Design review of an antibody Fv against a DUF3224 domain-containing protein

The target is a DUF3224 domain-containing protein, and the sequence used may be a single domain of it. Its site is a surface of beta strands and adjoining loops, with a mix of aromatic, small and charged residues.

Target sequence: MAAHRPAPAVRETERTTMPAQTTGRISYANWTEQPIGSDATSPRLARACVTNNFSGGIEADRTACEYTIVYTSDKTGTFTGLELLTGRLDGREGSFVLEERGAFDADGTVRCTFEVVPGSATGDLVGLSGSGSFRCEAGSPSFPYTFDYRMD

Starting Fv: VH: QVHLVQSGAEVKKPGASVKVSCKASGYIDYFDAIHWVRQAPGQRLEWMGWIVDFRDHERYSQKFQDRVTITRDTSASTAYMELSSLRSEDTAVYYCALFGFDDDNNLKAIWGQGTMVTVSS VL: DIVMTQSPDSLAVSLGERATINCKSSQNLTNEEDGLNELAWYQQKPGQPPKLLFYWADTRVSGVPDRFSGSGSGTDFTLTISSLQAEDVAVYYCHQHLTYPLTFGGGTKVEIK

In silico complex, binder last:
Amino acid sequence: MAAHRPAPAVRETERTTMPAQTTGRISYANWTEQPIGSDATSPRLARACVTNNFSGGIEADRTACEYTIVYTSDKTGTFTGLELLTGRLDGREGSFVLEERGAFDADGTVRCTFEVVPGSATGDLVGLSGSGSFRCEAGSPSFPYTFDYRMD
Amino acid sequence: QVHLVQSGAEVKKPGASVKVSCKASGYIDYFDAIHWVRQAPGQRLEWMGWIVDFRDHERYSQKFQDRVTITRDTSASTAYMELSSLRSEDTAVYYCALFGFDDDNNLKAIWGQGTMVTVSS
Amino acid sequence: DIVMTQSPDSLAVSLGERATINCKSSQNLTNEEDGLNELAWYQQKPGQPPKLLFYWADTRVSGVPDRFSGSGSGTDFTLTISSLQAEDVAVYYCHQHLTYPLTFGGGTKVEIK
Repeated sequence: MAAHRPAPAVRETERTTMPAQTTGRISYANWTEQPIGSDATSPRLARACVTNNFSGGIEADRTACEYTIVYTSDKTGTFTGLELLTGRLDGREGSFVLEERGAFDADGTVRCTFEVVPGSATGDLVGLSGSGSFRCEAGSPSFPYTFDYRMD
Repeated sequence: QVHLVQSGAEVKKPGASVKVSCKASGYIDYFDAIHWVRQAPGQRLEWMGWIVDFRDHERYSQKFQDRVTITRDTSASTAYMELSSLRSEDTAVYYCALFGFDDDNNLKAIWGQGTMVTVSS
Repeated sequence: DIVMTQSPDSLAVSLGERATINCKSSQNLTNEEDGLNELAWYQQKPGQPPKLLFYWADTRVSGVPDRFSGSGSGTDFTLTISSLQAEDVAVYYCHQHLTYPLTFGGGTKVEIK
């Protein structure tokens, strides 16, 4: 193997060119939803607001998050959104915005990918770029995320 | 804090149905799940299913899916569990329980007081 | 279905002594996405609903006394009461929340010797 795993102190991710990866959990809170235009049948549009809590590598409480939702049936659809996080990323303090996109299926599973909005990071997070995903199963009070990032 | 209050005890004959209500006395988040769990006398807890306000999604234990219906009335903050074709082995205390996270990111695990259902000929 | 096996079925412990309750799952309860163990501990007193003590194996619910601790990973988990008090007399259940159907252990009855 061109690379092998040395002693713990020299196996730190800081010695690679690969993006850093972090993980954790999200919980939703305070979801509100309003129709955009007609709400009689599918397809239909809605706007939702939610506050989230991120724990683990990202530590951000009561985020500001808004989704625009397309319902393709009573229980299925797609969405896009923006989320402002203020807190810490692996110990670095600041804020950043995620652009999010995803879908929910008939069994209530939500799948989402997200990317850092270029130029949105502040504080010790200036220069942040990255992307991640989460999967939320209906009935789960919290759900895991992954986030791959780099600091320029 | 949310409190869950269940309907009163029921006595039923084999073959009948029972519908137990579970009323919340506070805010239930759109993604909080209300579970139904039963416990026969001296036995372990047994999960039956859940319902969540998000598009009325529901899930049932395979054991019960042919006989149980879990529903909710969002305007009344009330969930229901209906079990049909009752047998003597369905004699148990039936609990509703709410699971979700609060604003401080602590797990909420709130249980109703239980509803005794007795099935006897 | 994931089978949850508790031992012992009952346990008599003198006041102030240690009580140890074991739980074994038939499958690994570690969620591969985040490394958390999807195991909870409940306390149930006669005529009362269950009360959650721990989730993710070792995460204490607010208000649970410090004498309680949860530990373990994978398939083997332990609830320990370091100094048993009279109010700790109850049946204790482990519960897995990784895979449907959600399942509970058979319980461990803790009594004062």

Every structure and outcome here comes from a model's prediction, and none from an experiment. Residues are numbered sequentially along each chain, not by an antibody scheme. Each round edits the baseline, the best design up to that point, and is judged against it.

Round 1. Heavy-chain Phe31Tyr and Asp56Pro, with light-chain Glu38Leu, underperform in silico. In the baseline, heavy-chain Phe31 in CDR-H1 rests against target Tyr28 and Trp31, and the backbone of heavy-chain Asp56 in CDR-H2 hydrogen-bonds to target Lys75. Light-chain Glu38 has no consistent partner. An added hydroxyl may suit the aromatic patch poorly, and proline restricts the backbone, but the variant cannot be placed reliably on the target, so neither explanation can be checked. The baseline stays.

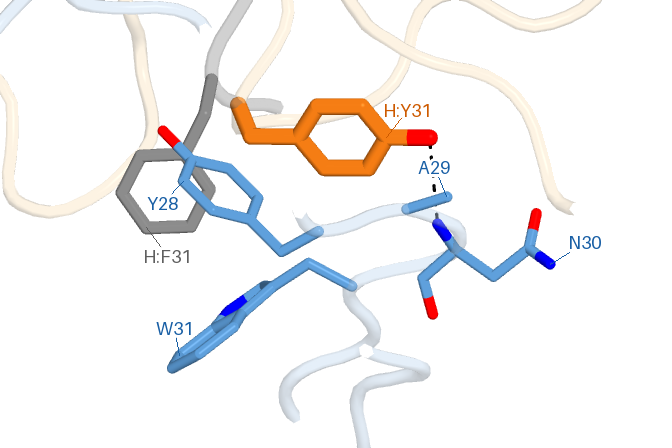
Heavy-chain Phe31Tyr beside target Tyr28 and Trp31, with the old side chain gray, the new one orange and target residues blue. Dashes in these pictures mark polar contacts in a single prediction; some don't hold up in repeat predictions, and the text doesn't count them.

Round 2. Heavy-chain His35Thr and Trp50Ser come out far behind in the prediction and are dropped. Heavy-chain Trp50 in CDR-H2 lies against target Ala138 and Gly139, whose small size lets a broad ring approach the backbone. Serine probably cannot cover that surface. Heavy-chain His35 makes no stable target contact, though it could support the binder's loops. The model settles on no dependable binding arrangement for the pair.

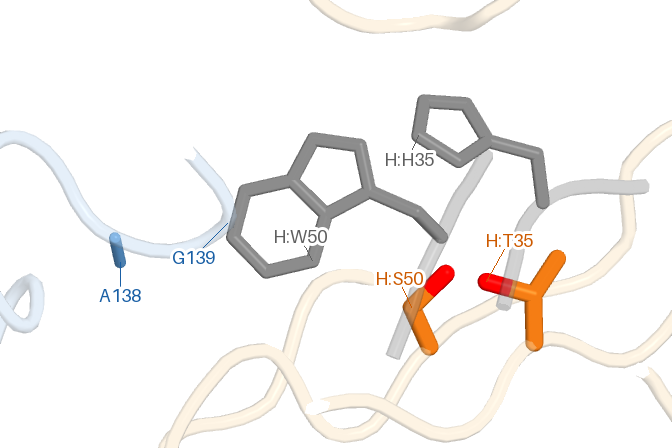
Heavy-chain Trp50Ser and His35Thr with target Ala138 and Gly139.

Round 3. With heavy-chain Phe31Tyr, Ala33Ser and Asp103Asn, the design is far inferior by the score, and the baseline stands. Heavy-chain Asp103 in CDR-H3 forms a salt bridge with target Arg62, which neutral asparagine cannot reproduce. The other edits add hydroxyls where heavy-chain Phe31 meets the target's aromatic patch and heavy-chain Ala33 meets target Gly139. Lost charge or added polarity could be responsible, but the new contacts are too uncertain to read.

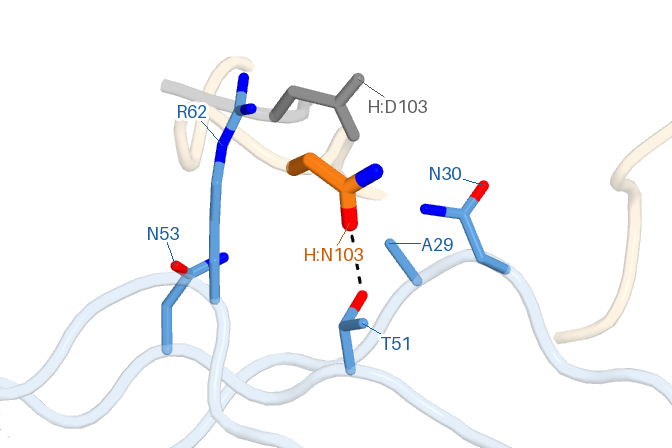
Heavy-chain Asp103Asn near target Asn30, Asn53 and Arg62.

Round 4. Heavy-chain Asn105Ser and light-chain Leu36Trp underperform badly in silico and are discarded. Heavy-chain Asn105 in CDR-H3 hydrogen-bonds to target Ser27 and touches target Asn53, while light-chain Leu36 in CDR-L1 leans on target Arg25. Serine may be too short for the first job and tryptophan too bulky for the second. No trustworthy complex emerges to distinguish these possibilities.

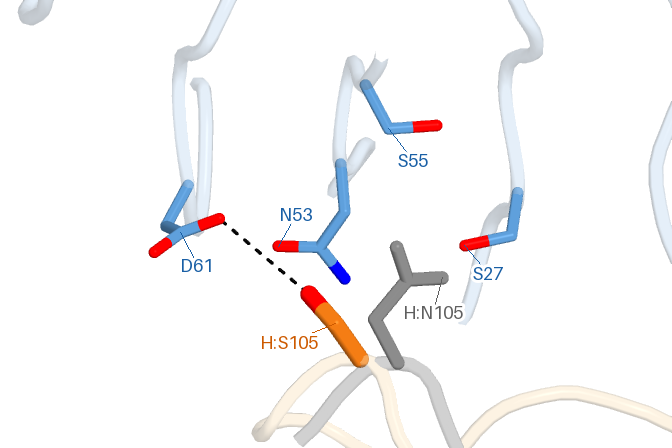
Heavy-chain Asn105Ser next to target Ser27 and Asn53.

Round 5. Heavy-chain His57Asn and Asp103Glu finish about level with the baseline in the prediction. In CDR-H2, heavy-chain His57 touches target Lys75, Ala106 through Gly108, and Ala138, and hydrogen-bonds to the target's Ala106 backbone. The smaller asparagine keeps target Ala138 and bonds to the backbone of target Gly108. Heavy-chain Glu103 gives up the bridge to target Arg62 for hydrogen bonds with target Asn30 and Asn53. These exchanges may roughly cancel, and neither edit is adopted here.

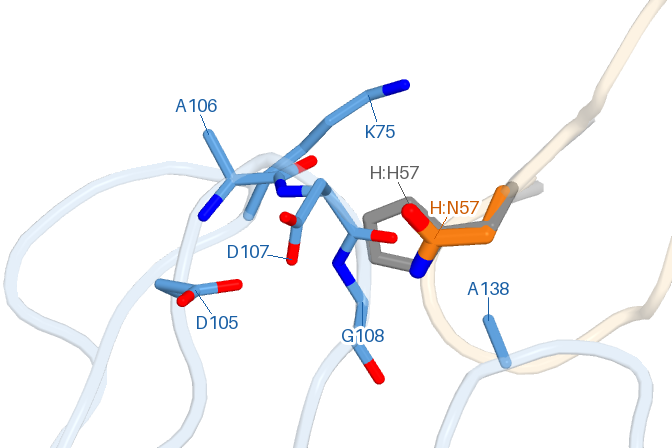
Heavy-chain His57Asn by target Lys75, Ala106, Gly108 and Ala138.

Round 6. Heavy-chain Ala33Tyr and Phe101Arg, plus light-chain Tyr100Asn, leave the design far behind in the prediction. Heavy-chain Phe101 in CDR-H3 sits on target Ser27, Pro141 and Ser142, an uncharged surface likely to suit a ring better than arginine. Tyrosine at heavy-chain position 33 may also crowd target Gly139. Light-chain Tyr100 in CDR-L3 only grazes target Ala138. The variant's position on the target is unresolved, and the baseline is unchanged.

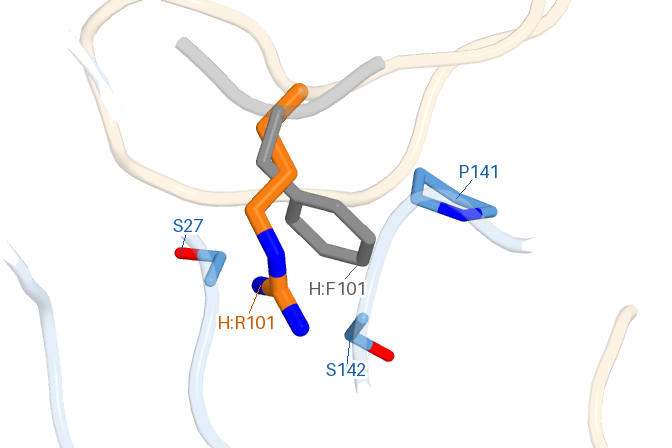
Heavy-chain Phe101Arg with target Ser27, Pro141 and Ser142.

Round 7. Heavy-chain Asp29Gln and His57Asn, with light-chain Glu33Ile, outperform the baseline by a wide margin in silico, and all are carried forward. In CDR-H1, heavy-chain Gln29 preserves the aspartate's contact with target Ala29 and its bond to the target's Asn30 backbone. Heavy-chain Asn57 trades the histidine's contacts for a bond to the target's Gly108 backbone. In CDR-L1, light-chain Ile33 loses a salt bridge to target Arg135 but stays against target Pro144, a natural partner for a nonpolar side chain. Elsewhere, light-chain Asp34 gains target Gly24, and heavy-chain Phe54 leaves target Val110. Removing two carboxylates may lower the cost of shedding water, though the contacts alone do not explain so large a gain.

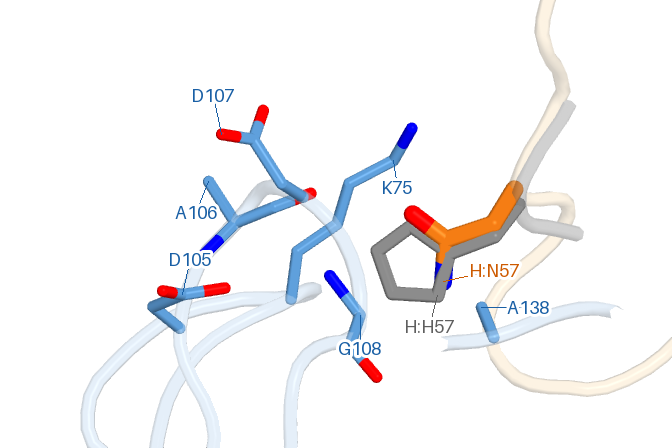
Heavy-chain His57Asn alongside target Asp105 through Gly108.

Round 8. Heavy-chain Tyr30Phe and Asp104Tyr, combined with light-chain Asp34Gln, are far inferior by the score and are set aside. In the new baseline, heavy-chain Asp104 pairs with target Arg62, and light-chain Asp34 pairs with target Arg25 while touching target Gly24 and Pro144. Removing both charges seems a likelier cause than removing the hydroxyl of heavy-chain Tyr30, which lies on target Trp31. That remains an inference, since the variant has no reliable placement.

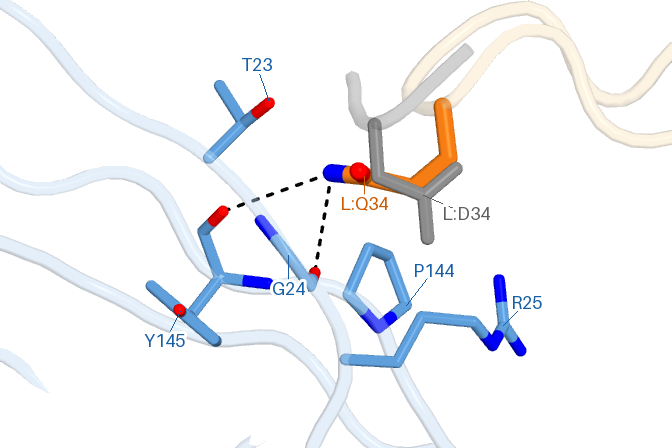
Light-chain Asp34Gln near target Gly24, Arg25 and Pro144.

Round 9. Heavy-chain Tyr30Ile and Phe31Met come out ahead in the prediction and join the baseline. Both keep their predecessors' partners: heavy-chain Ile30 meets target Trp31, and heavy-chain Met31 meets target Tyr28 and Trp31. The patch apparently does not need rings opposite it, and aliphatic side chains may fit it more easily. Heavy-chain Phe54 also shifts from target Phe104 to target Trp31, and heavy-chain Asp103 regains a salt bridge with target Arg62, so the benefit may be partly indirect.

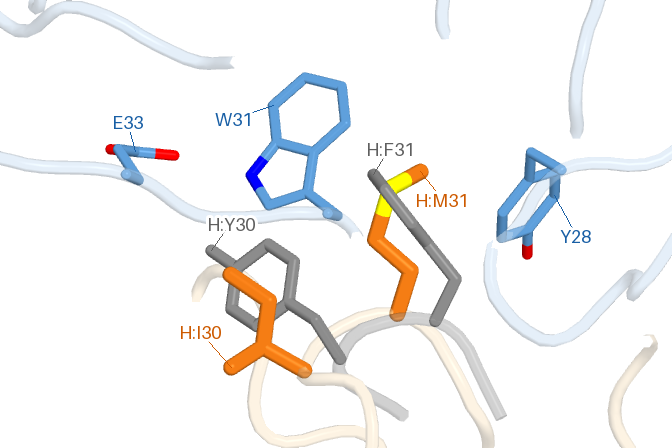
Heavy-chain Phe31Met and Tyr30Ile with target Tyr28, Trp31 and Glu33.

Round 10. Heavy-chain Phe54Gly and Asp56Gly, with light-chain Leu36Ile, are superior by the score and form the next baseline. Heavy-chain Gly54 gives up target Trp31, and heavy-chain Gly56 merely brushes target Lys75, where there was a hydrogen bond. Light-chain Ile36 stays on target Arg25. Meanwhile, heavy-chain Arg55 gains a salt bridge with target Glu33, and heavy-chain Gln29 bonds to the target's Trp31 backbone. The flanking glycines may free CDR-H2 to position its arginine, outweighing the loss of heavy-chain Asn57's contact with target Ala138 and heavy-chain Asp103's bridge to target Arg62.

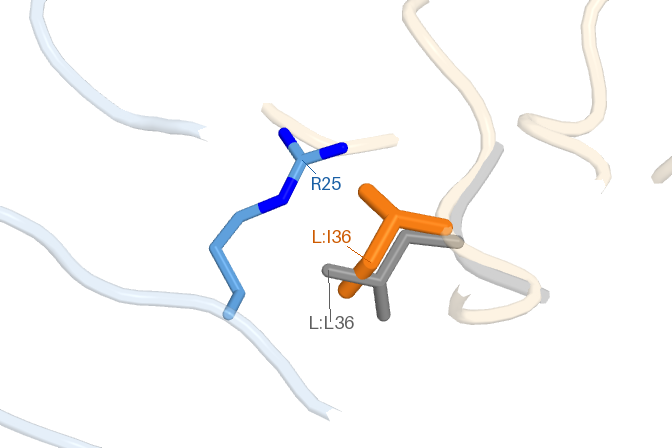
Light-chain Leu36Ile beside target Arg25.

Round 11. After heavy-chain Phe99Ile and Asp102Pro and light-chain Asp34Tyr, the design underperforms severely in silico, so the baseline holds. The two CDR-H3 residues make only glancing contact, heavy-chain Phe99 with target Pro141 and heavy-chain Asp102 with target Ala29 and Asn53, but replacing them could reshape the loop. Tyrosine also removes the light-chain charge facing target Arg25. The echo of round 8 suggests that this charge matters, although neither round isolates it or yields a dependable complex.

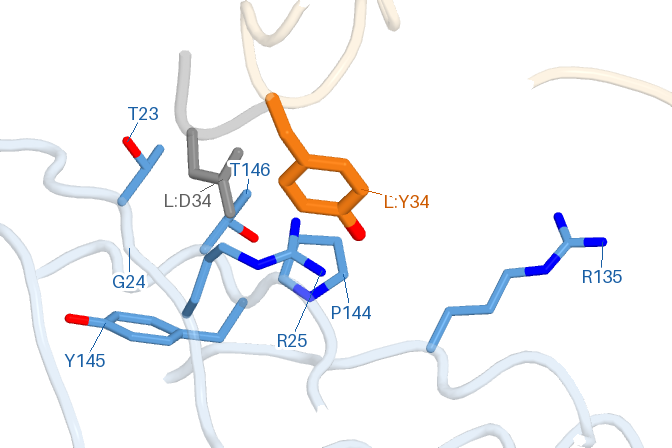
Light-chain Asp34Tyr among target Gly24, Arg25, Arg135 and Pro144.

Round 12. Heavy-chain Val52Ile with light-chain Ile36Gly and Tyr100Lys comes out far behind in the prediction, and none is kept. Heavy-chain Ile52 in CDR-H2 presses on target Ala138, which valine only skims, and light-chain Lys100 remains marginal, like the tyrosine. Light-chain Gly36 loses the contact with target Arg25. Heavy-chain Arg55 also loses its bridge to target Glu33 and its hydrogen bond to target Tyr71. These losses plausibly outweigh new links from heavy-chain Asp32 to target Tyr28 and from heavy-chain Glu58 to target Lys75.

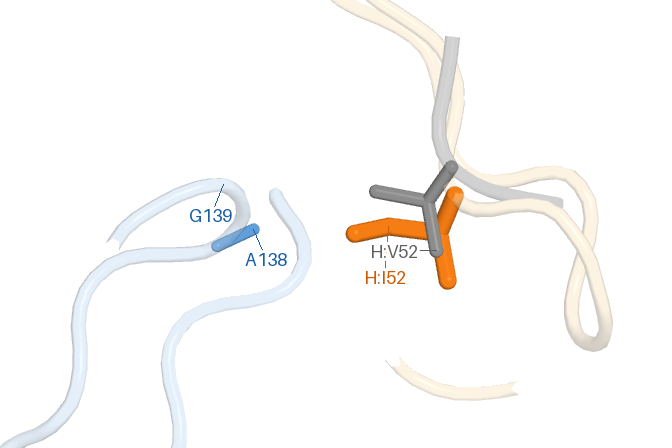
Heavy-chain Val52Ile next to target Ala138 and Gly139.

Round 13. Heavy-chain Ile30Phe, Met31Leu and Asp103Glu roughly tie with the baseline by the score and are not adopted. The CDR-H1 replacements keep the same partners among target Tyr28, Trp31 and Glu33, suggesting that several nonpolar shapes serve there. Heavy-chain Glu103 retains hydrogen bonds to target Asn30 and Asn53, and its longer side chain adds a bridge to target Arg62. Heavy-chain Val52 gains target Ala138, but heavy-chain Gln29 loses its bond to target Trp31, perhaps offsetting the additions.

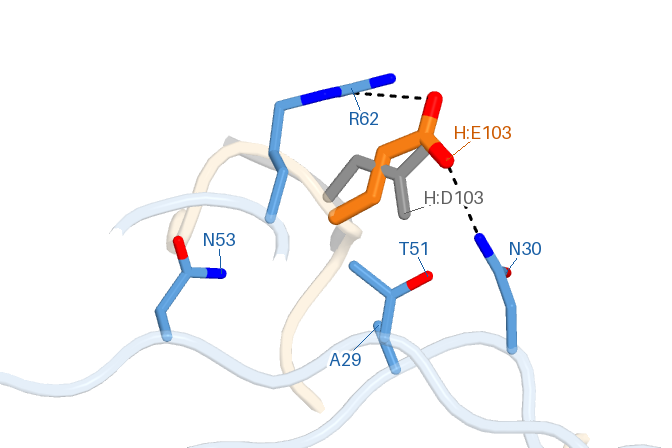
Heavy-chain Asp103Glu with target Asn30, Asn53 and Arg62.

Round 14. Heavy-chain Tyr27Leu, Asp32Pro and Arg55Ile underperform in silico and are left out. In CDR-H1, heavy-chain Leu27 lacks the tyrosine's bond to the target's Trp31 backbone, and heavy-chain Pro32 loses a faint contact with target Tyr28. Heavy-chain Ile55 still touches target Phe104 but forfeits the arginine's links to target Glu33 and Tyr71. Heavy-chain Gln29 also lets go of target Ala29 through Trp31. A new bridge from heavy-chain Arg59 to target Glu137 apparently cannot make up for this polar network.

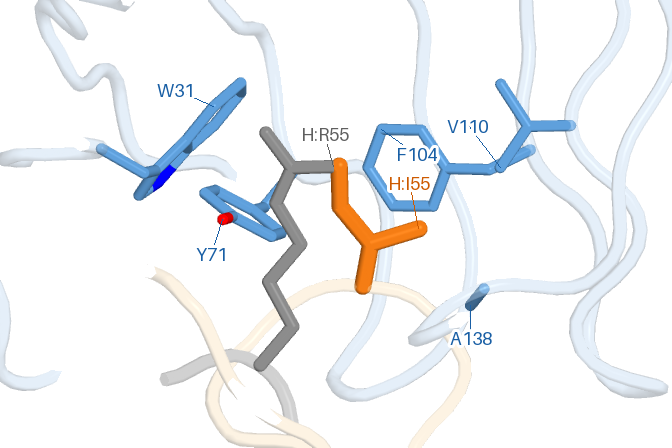
Heavy-chain Arg55Ile near target Trp31, Tyr71 and Phe104, with the old binder superimposed on the new pose.

The best design is the one from round 10. It carries heavy-chain Asp29Gln, Tyr30Ile, Phe31Met, Phe54Gly, Asp56Gly and His57Asn, with light-chain Glu33Ile and Leu36Ile. It comes out far ahead of the start in the prediction, and its interface is modelled with confidence.

Final Fv: VH: QVHLVQSGAEVKKPGASVKVSCKASGYIQIMDAIHWVRQAPGQRLEWMGWIVDGRGNERYSQKFQDRVTITRDTSASTAYMELSSLRSEDTAVYYCALFGFDDDNNLKAIWGQGTMVTVSS VL: DIVMTQSPDSLAVSLGERATINCKSSQNLTNEIDGINELAWYQQKPGQPPKLLFYWADTRVSGVPDRFSGSGSGTDFTLTISSLQAEDVAVYYCHQHLTYPLTFGGGTKVEIK

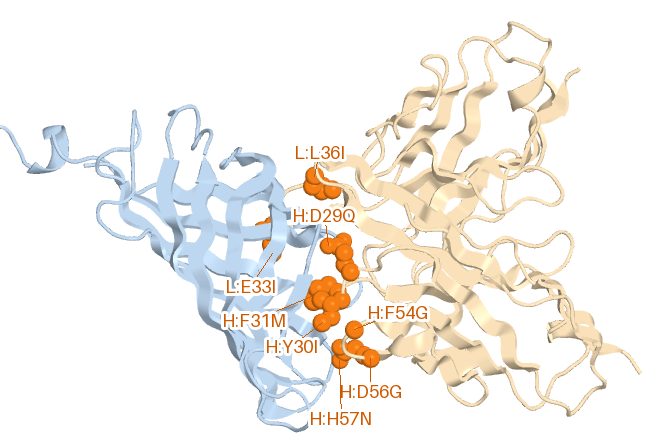
The whole final complex, with the target pale blue, the binder pale orange and side chains that differ from the start as orange spheres.

Because every round combines edits, the preferences at single positions are inferences. Around target Tyr28 and Trp31, the predictions favor nonpolar side chains at heavy-chain positions 30 and 31, with heavy-chain Tyr27 and Gln29 bonding to the target backbone. In CDR-H2, they favor heavy-chain Arg55 between glycines, reaching target Glu33 and Tyr71, and heavy-chain Asn57 bonding to the loop around target Ala106. The rings of heavy-chain Trp50 and Phe101 cover the target at Ala138, Gly139 and Pro141, while heavy-chain Asp103 and Asn105 supply hydrogen bonds to target Ser27, Asn30 and Asn53.

The predictions also favor acids opposite two target arginines: heavy-chain Asp104 for target Arg62, and light-chain Asp34 and Glu38 for target Arg25. Medium-sized aliphatic residues at light-chain positions 33 and 36 suit target Pro144 and Arg25. The edits to avoid, judging by the combinations that fall behind, neutralize those acids or heavy-chain Asp103 or Arg55, put polar residues at heavy-chain positions 31, 50 or 101, enlarge heavy-chain Ala33, sharply resize light-chain position 36, or introduce proline into the heavy-chain loops.